# Substitutions in a nanobody against a Brevundimonas DUF2314 protein

The target was a DUF2314 domain-containing protein from Brevundimonas, possibly just one domain of it. Its site combined strands bearing hydrophobic and acidic residues with loops presenting arginines, a tryptophan and a proline.

Target sequence: MDAQERHLEFPGSFEIPDERIRTALVVGDFAKLLFSIGTTGEEGDQETVERMWVVVSERVEGRYLGLLDNEPESIAENDRLWRGVELPFGPEHVIDAQRGDAESVALSKGEPLRRWPR

Starting nanobody: QVQLQESGGGLVQAGDSLRLSCAASGRTSDIALMGWFRQAPGKEREFVAGIRWSGGSTHYADFVKGRFTISRDNVKNTVYLQMNSLKPEDTAVYYCAAGWYNLFISDSLFYAYWGQGTQVTVSS

A model of the two together, with the target as the first chain:
């Protein structure tokens, strides 16, 4: 979910990092993203919001790829959104950030559960 | 996992209408959003229109200015682009795309599956 779009939907529920921080993440840094997870069809949609961490694995022209570093609580294990899947995101999606270290850099180089096409 | 097949392209005159279709097959339960992109010769690929699969909300590029409409048929797993008042500058290959995350609808990075494209040519 887009952090700027989510911020507008839930005013006052976010404190997001400065744009300089959100645009300057490097491989091994962590970004917290806000995920809106739907679990049913069109009429019976249930939407659960989860805040989860992603370790940055690649920088792609002002955007990022990262590996999900959390297990979602609202859905069962799957190959689309689960610890270790690779997903794209941008600075606008980042709602928190933490600097990485050697361990997180090694984590970021691991084989993803599911690779994002590029 | 998901295959996309565009159809409905062709040669038309300025002012004409054309309807593109994109049929999704395979693991279609993964689809969270679908969109249309286009690429003219010598230009970069650009977003045209997108639709979120749950809820059906739509987004359009500014250059569309109400001329195009994206819609869907849930039973057929098909998305349509109704293009009205076509102009020569609409000439391009039109690509259908799908993503399994409900993320930023107008950025091609967020689309994992792509069709082969269908040519639309608008003569003056």
């Amino acid at each position: 979910m887009d952090a700027q779009e989510r911020h507008l939907e839930f005013p006052g529920s976010f404190e997001i990092p400065d744009e300089r921080i959100r645009t300057a993440l490097v491989v091994g840094d962590f970004a917290k993203l806000l995920f809106s997870i739907g679990t049913t069809g069109e009429e019976g949609d249930q939407e659960t919001v989860e805040r989860m961490w992603v370790v940055v694995s690649e920088r792609v022209e002002g955007r990022y790829l990262g590996l999900l570093d959390n297990e979602p609580e609202s859905i069962a294990e799957n190959d689309r959104l689960w610890r270790g899947v690779e997903l794209p995101f941008g600075p606008e999606h980042v709602i928190d950030a933490q600097r990485g270290d050697a361990e997180s850099v090694a984590l970021s180089k691991g084989e993803p559960l599911r690779r994002w096409p590029r | 996992q998901v295959q996309l097949q565009e159809s409905g392209g062709g040669l038309v005159q300025a002012g004409d209408s054309l309807r593109l279709s994109c049929a999704a097959s395979g693991r279609t339960s993964d689809i969270a959003l679908m969109g249309w992109f286009r690429q003219a010769p010598g230009k970069e690929r650009e977003f045209v229109a997108g639709i979120r699969w749950s809820g059906g909300s739509t987004h359009y590029a500014d250059f569309v200015k109400g001329r195009f409409t994206i819609s869907r048929d849930n039973v057929k797993n098909t998305v349509y682009l109704q293009m009205n008042s076509l102009k020569p500058e609409d000439t391009a290959v039109y690509y259908c795309a799908a993503g399994w995350y409900n993320l930023f609808i107008s950025d091609s990075l967020f689309y994992a599956y792509w069709g082969q494209g269908t040519q639309v040519t608008v003569s003056s």

All structures and binding outcomes here came from computation, not experiment. Numbering runs sequentially along each chain rather than following an antibody scheme.

## Trial 1: W100R/F110V

In the binder's CDR3, W100 rested against target R80, R114, W116 and P117, and F110 against target P88 and F89. The predicted verdict on W100R/F110V was a loss.

No reliable pose emerged. Shedding aromatic surface or adding positive charge near the target's arginines could each have hurt.

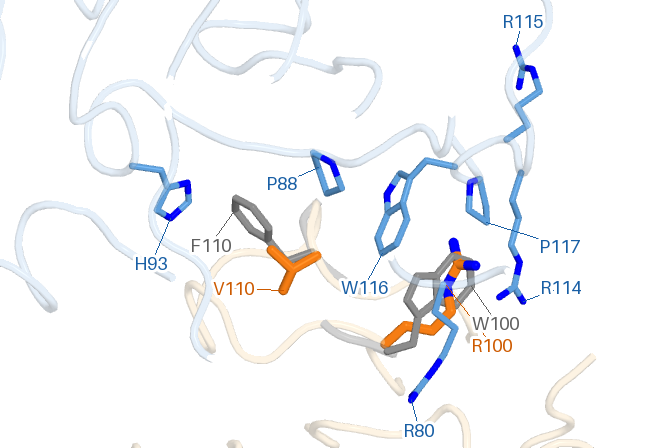
W100R/F110V laid onto the earlier pose, with old side chains gray, new ones orange and target residues, including R80, P88 and W116, blue. Dashes in these pictures mark polar contacts in a single prediction; the text counts only contacts that most of the models share.

## Trial 2: D30G

CDR1 residue D30 formed salt bridges with target R80 and R114, plus a backbone hydrogen bond to R80. The outcome of D30G was a loss of predicted binding.

The variant could not be placed with confidence, plausibly because glycine offered those arginines no countercharge.

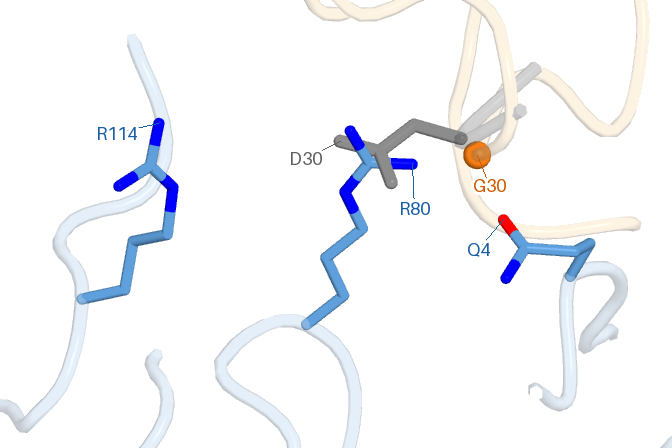
D30G with target Q4, R80 and R114.

## Trial 3: A112L

A112 in CDR3 sat against target W116 and P117. As a result of A112L, computed affinity decreased.

Its binding geometry was uncertain, but leucine may have been too bulky for a spot that suited a methyl group.

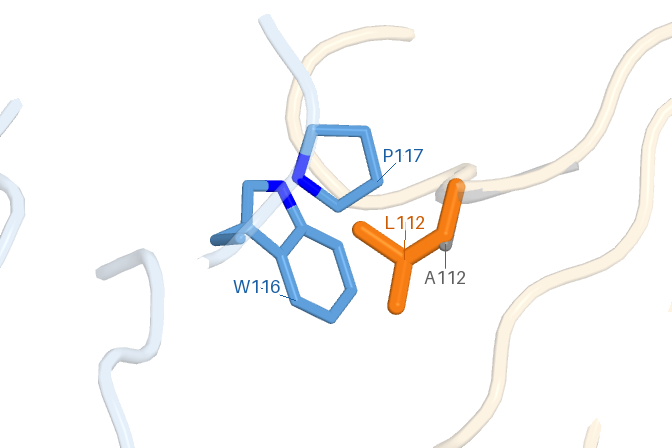
A112L laid onto the earlier pose, beside target W116 and P117.

## Trial 4: D30Y

This substitution put tyrosine in place of the binder aspartate paired with target R80 and R114. With D30Y, the target was expected to be held more weakly.

No dependable complex resulted. Since both tiny and large neutral replacements lost, the missing charge seemed a likelier cause than size.

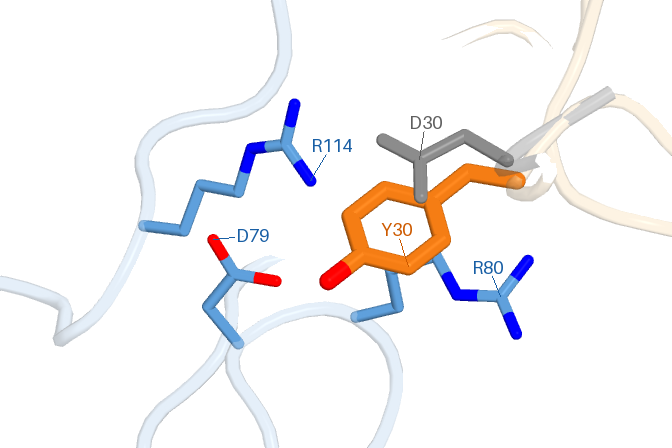
D30Y laid onto the earlier pose, near target D79, R80 and R114.

## Trial 5: Y101W

CDR3 residue Y101 touched target R80, L81, L87, P88 and W116, and hydrogen-bonded to the R80 backbone. The binder bearing Y101W was predicted to stick worse than the current lead, still the starting design.

The new contacts were unresolved. Tryptophan's larger ring and lack of a hydroxyl may have suited this spot poorly.

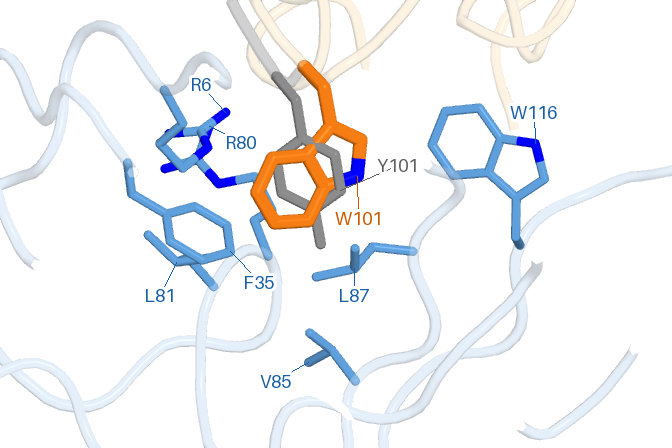
Y101W among target residues including R80, L81, L87 and W116.

## Trial 6: W100N/Y101M

Both of these binder aromatics had contacted target R80 and W116. The W100N/Y101M form performed worse than the current lead in the prediction.

It lacked a convincing pose. Lost ring packing was a reasonable explanation, though neither substitution could be blamed alone.

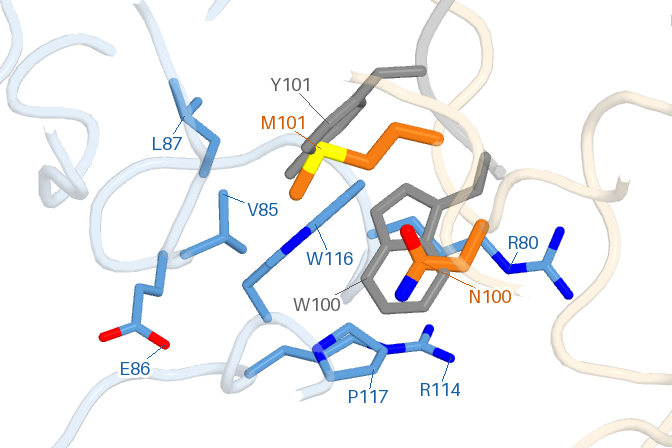
W100N/Y101M with target residues including R80, R114 and W116.

## Trial 7: S54N/F110L

S54 in CDR2 had no consistent target contact, while binder F110 lay against target P88 and F89. For S54N/F110L, the computed verdict was a loss.

The complex was too uncertain to interpret. Leucine may have replaced the ring's packing poorly, but an effect of S54N could not be excluded.

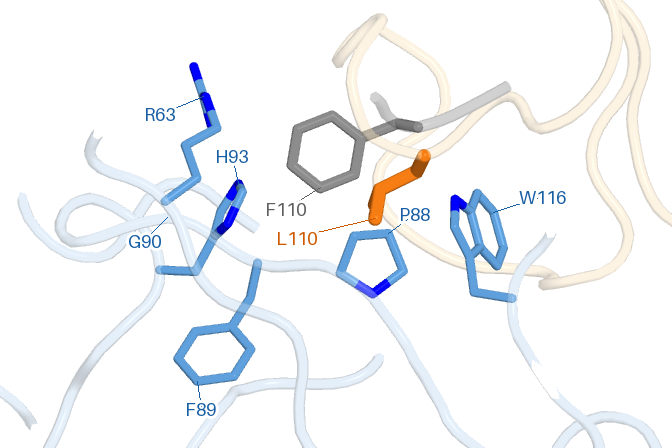
F110L with target residues including P88, F89 and H93.

## Trial 8: R27H

R27 in CDR1 formed a salt bridge with target D79 but also lay near the like-charged target R114. R27H brought a loss of predicted binding.

No trustworthy pose was found. In this background, the salt bridge may have outweighed the repulsion.

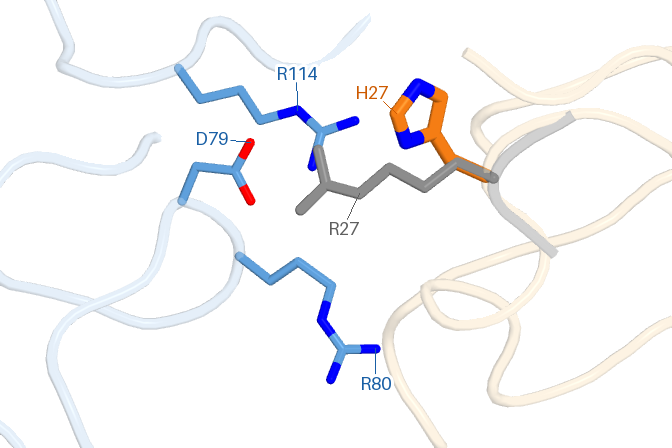
R27H laid onto the earlier pose, near target D79, R80 and R114.

## Trial 9: W100I/Y111V

Binder W100 spanned target R80, R114, W116 and P117, whereas Y111, also in CDR3, only grazed W116. As a result of W100I/Y111V, predicted affinity increased greatly, and this became the current lead.

The pose shifted. I100 packed against target R114 and W116 and made a backbone hydrogen bond to R114, while V111 remained peripheral. Binder D30 and S57 gained backbone hydrogen bonds to target R114 and D45, respectively, and binder R52 met target G38. Binder R27 left both D79 and R114, and Y101 lost its bond to the target R80 backbone.

Smaller side chains may have let the nanobody reseat and engage CDR2, but neither substitution was tested alone.

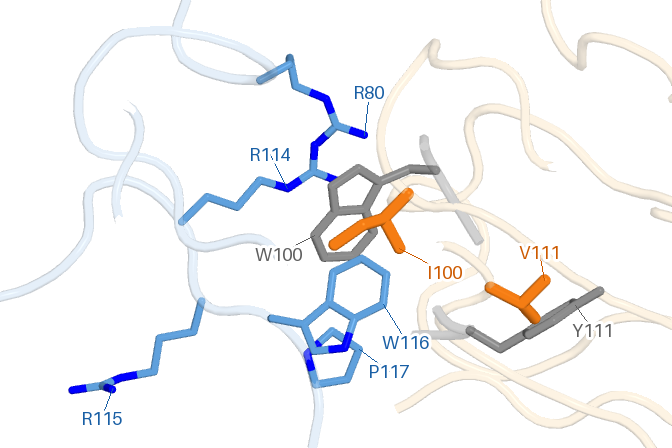
W100I/Y111V with target R80 and R114 through P117.

## Trial 10: A112P

Binder A112 still nestled against target W116 and P117. Had A112P been adopted, the expected hold on the target would have been far weaker.

No credible pose remained. Proline restricts the backbone and removes its amide hydrogen, so, taken with A112L, this suggested little tolerance for a change of shape here.

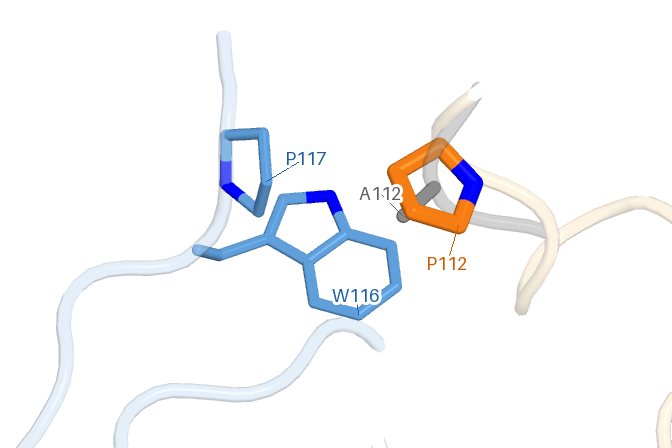
A112P beside target W116 and P117.

## Trial 11: I100W/F110I

Binder I100 contacted target R114 and W116, and F110 now leaned on target P88 and H93. The binder bearing I100W/F110I was predicted to stick far worse than the current lead.

Its placement was unreliable. Tryptophan may have opposed the shifted pose, isoleucine may have packed less well than phenylalanine, or both.

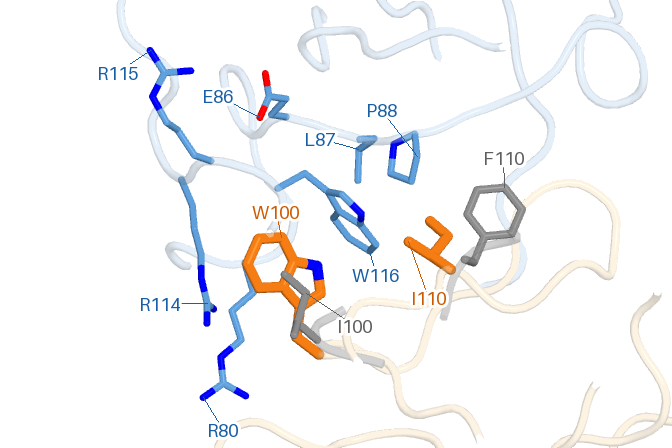
I100W/F110I with target residues including P88, R114 and W116.

## Trial 12: V111F

Binder V111 made only glancing contact with target W116. The V111F form performed better than the current lead in the prediction and replaced it.

F111 hardly touched W116 either, so direct contact did not explain the gain. Elsewhere, binder G56 gained a backbone hydrogen bond to target D45, I100 reached target P117, and F104 reached target M1. Binder F104 lost its backbone pairing with target S36, and L109 left target H93. The ring may have acted by reshaping CDR3.

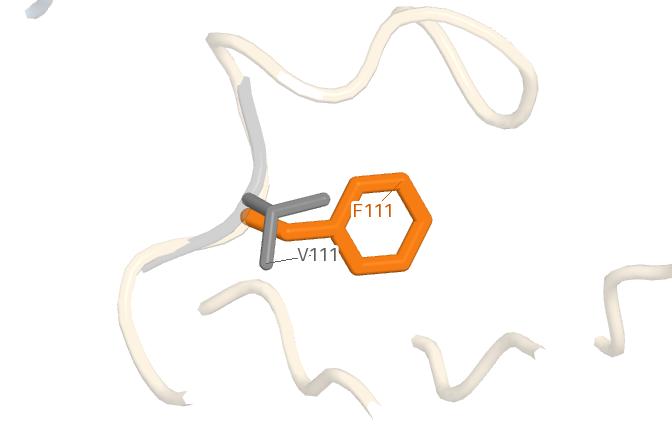
V111F, with no target residue close enough to draw.

## Trial 13: I100V/F104W

In CDR3, I100 lay against target R114, W116 and P117, and F104 against target M1, L34 and F35. The predicted verdict on I100V/F104W was a loss.

V100 kept its other contacts but no longer reached P117, and W104 touched only M1. Reduced packing at either position could have been responsible.

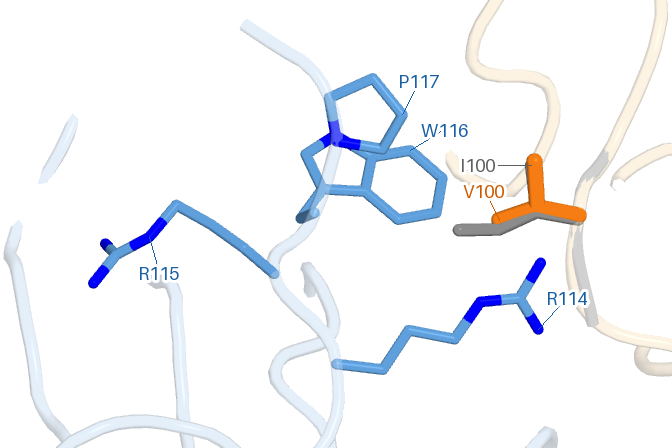
I100V with target R114, R115, W116 and P117.

## Trial 14: F104N

A small polar side chain replaced the binder ring that touched target M1, L34 and F35. The outcome of F104N was a gain in predicted binding, and it was carried forward.

N104 kept the M1 contact, restored backbone pairing with target S36 and added another hydrogen bond to the S36 backbone. This strand apparently rewarded hydrogen bonding over hydrophobic bulk.

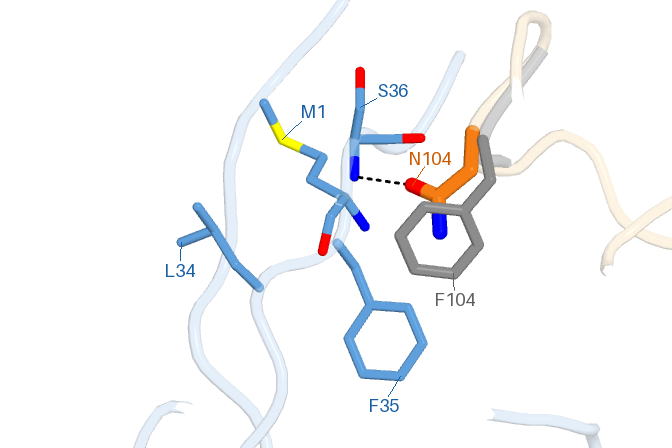
F104N with target M1, L34, F35 and S36.

## Trial 15: N104K

Binder N104 touched target M1 and hydrogen-bonded to the target S36 backbone. As a result of N104K, modelled affinity decreased.

K104 retained only M1. Binder L103 lost target F35 and L81, and Y101 lost a hydrogen bond to the target R114 backbone, although R52 gained packing with target E47. Long, flexible lysine probably could not secure the loop as the short amide had.

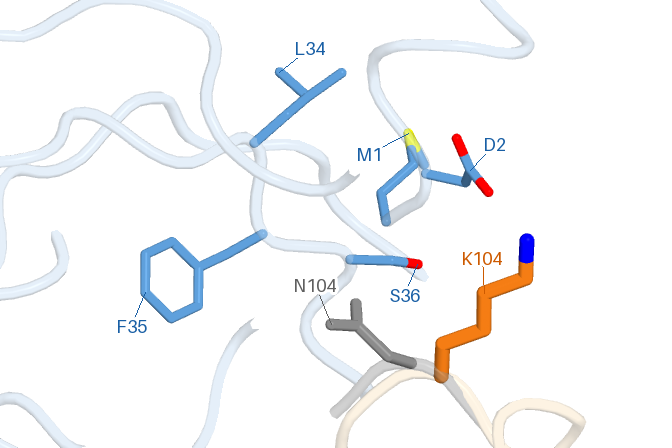
N104K with target M1, D2, L34, F35 and S36.

## Trial 16: L33Y

L33 in CDR1 had no persistent contact with the target. With L33Y, the target was expected to be held more weakly.

Y33 made no lasting contact either, leaving the loss unexplained by the interface.

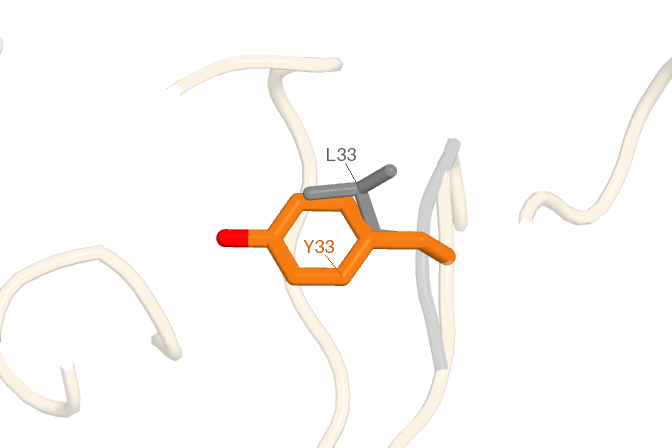
L33Y, with no target residue near enough to show.

## The final design and what the predictions favored

The best design carried W100I/F104N/Y111F and was predicted to bind far better than the start, with a confidently modelled interface.

Final sequence: QVQLQESGGGLVQAGDSLRLSCAASGRTSDIALMGWFRQAPGKEREFVAGIRWSGGSTHYADFVKGRFTISRDNVKNTVYLQMNSLKPEDTAVYYCAAGIYNLNISDSLFFAYWGQGTQVTVSS

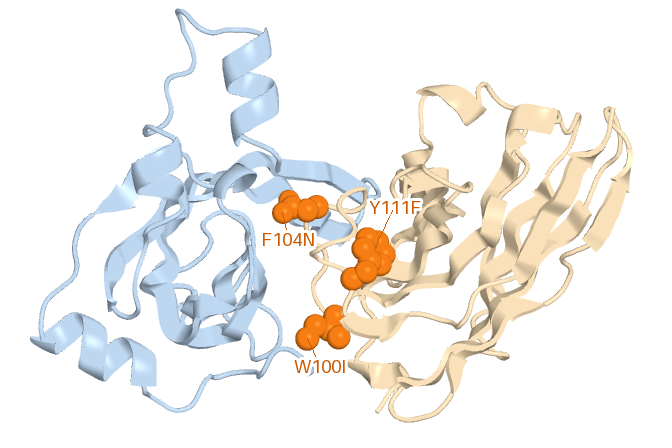
The final complex, with the target pale blue, the binder pale orange and side chains differing from the start as orange spheres.

The predictions favored an interface carried mainly by CDR3. On the binder, that meant branched I100 and small A112 against target W116 and P117, Y101 and L103 around target L81, and the short amide of N104 at the target S36 backbone. They also favored keeping F110 against target P88 and H93, though it was only changed in pairs, and phenylalanine over valine at peripheral position 111.

Polar contacts supported this core: acidic binder D30 paired with target R114, basic R52 with target E47, and S57 hydrogen-bonded to target D45. The predictions argued against neutral residues at binder position 30, leucine or proline at 112, tryptophan at 101, lysine at 104 and tyrosine at 33.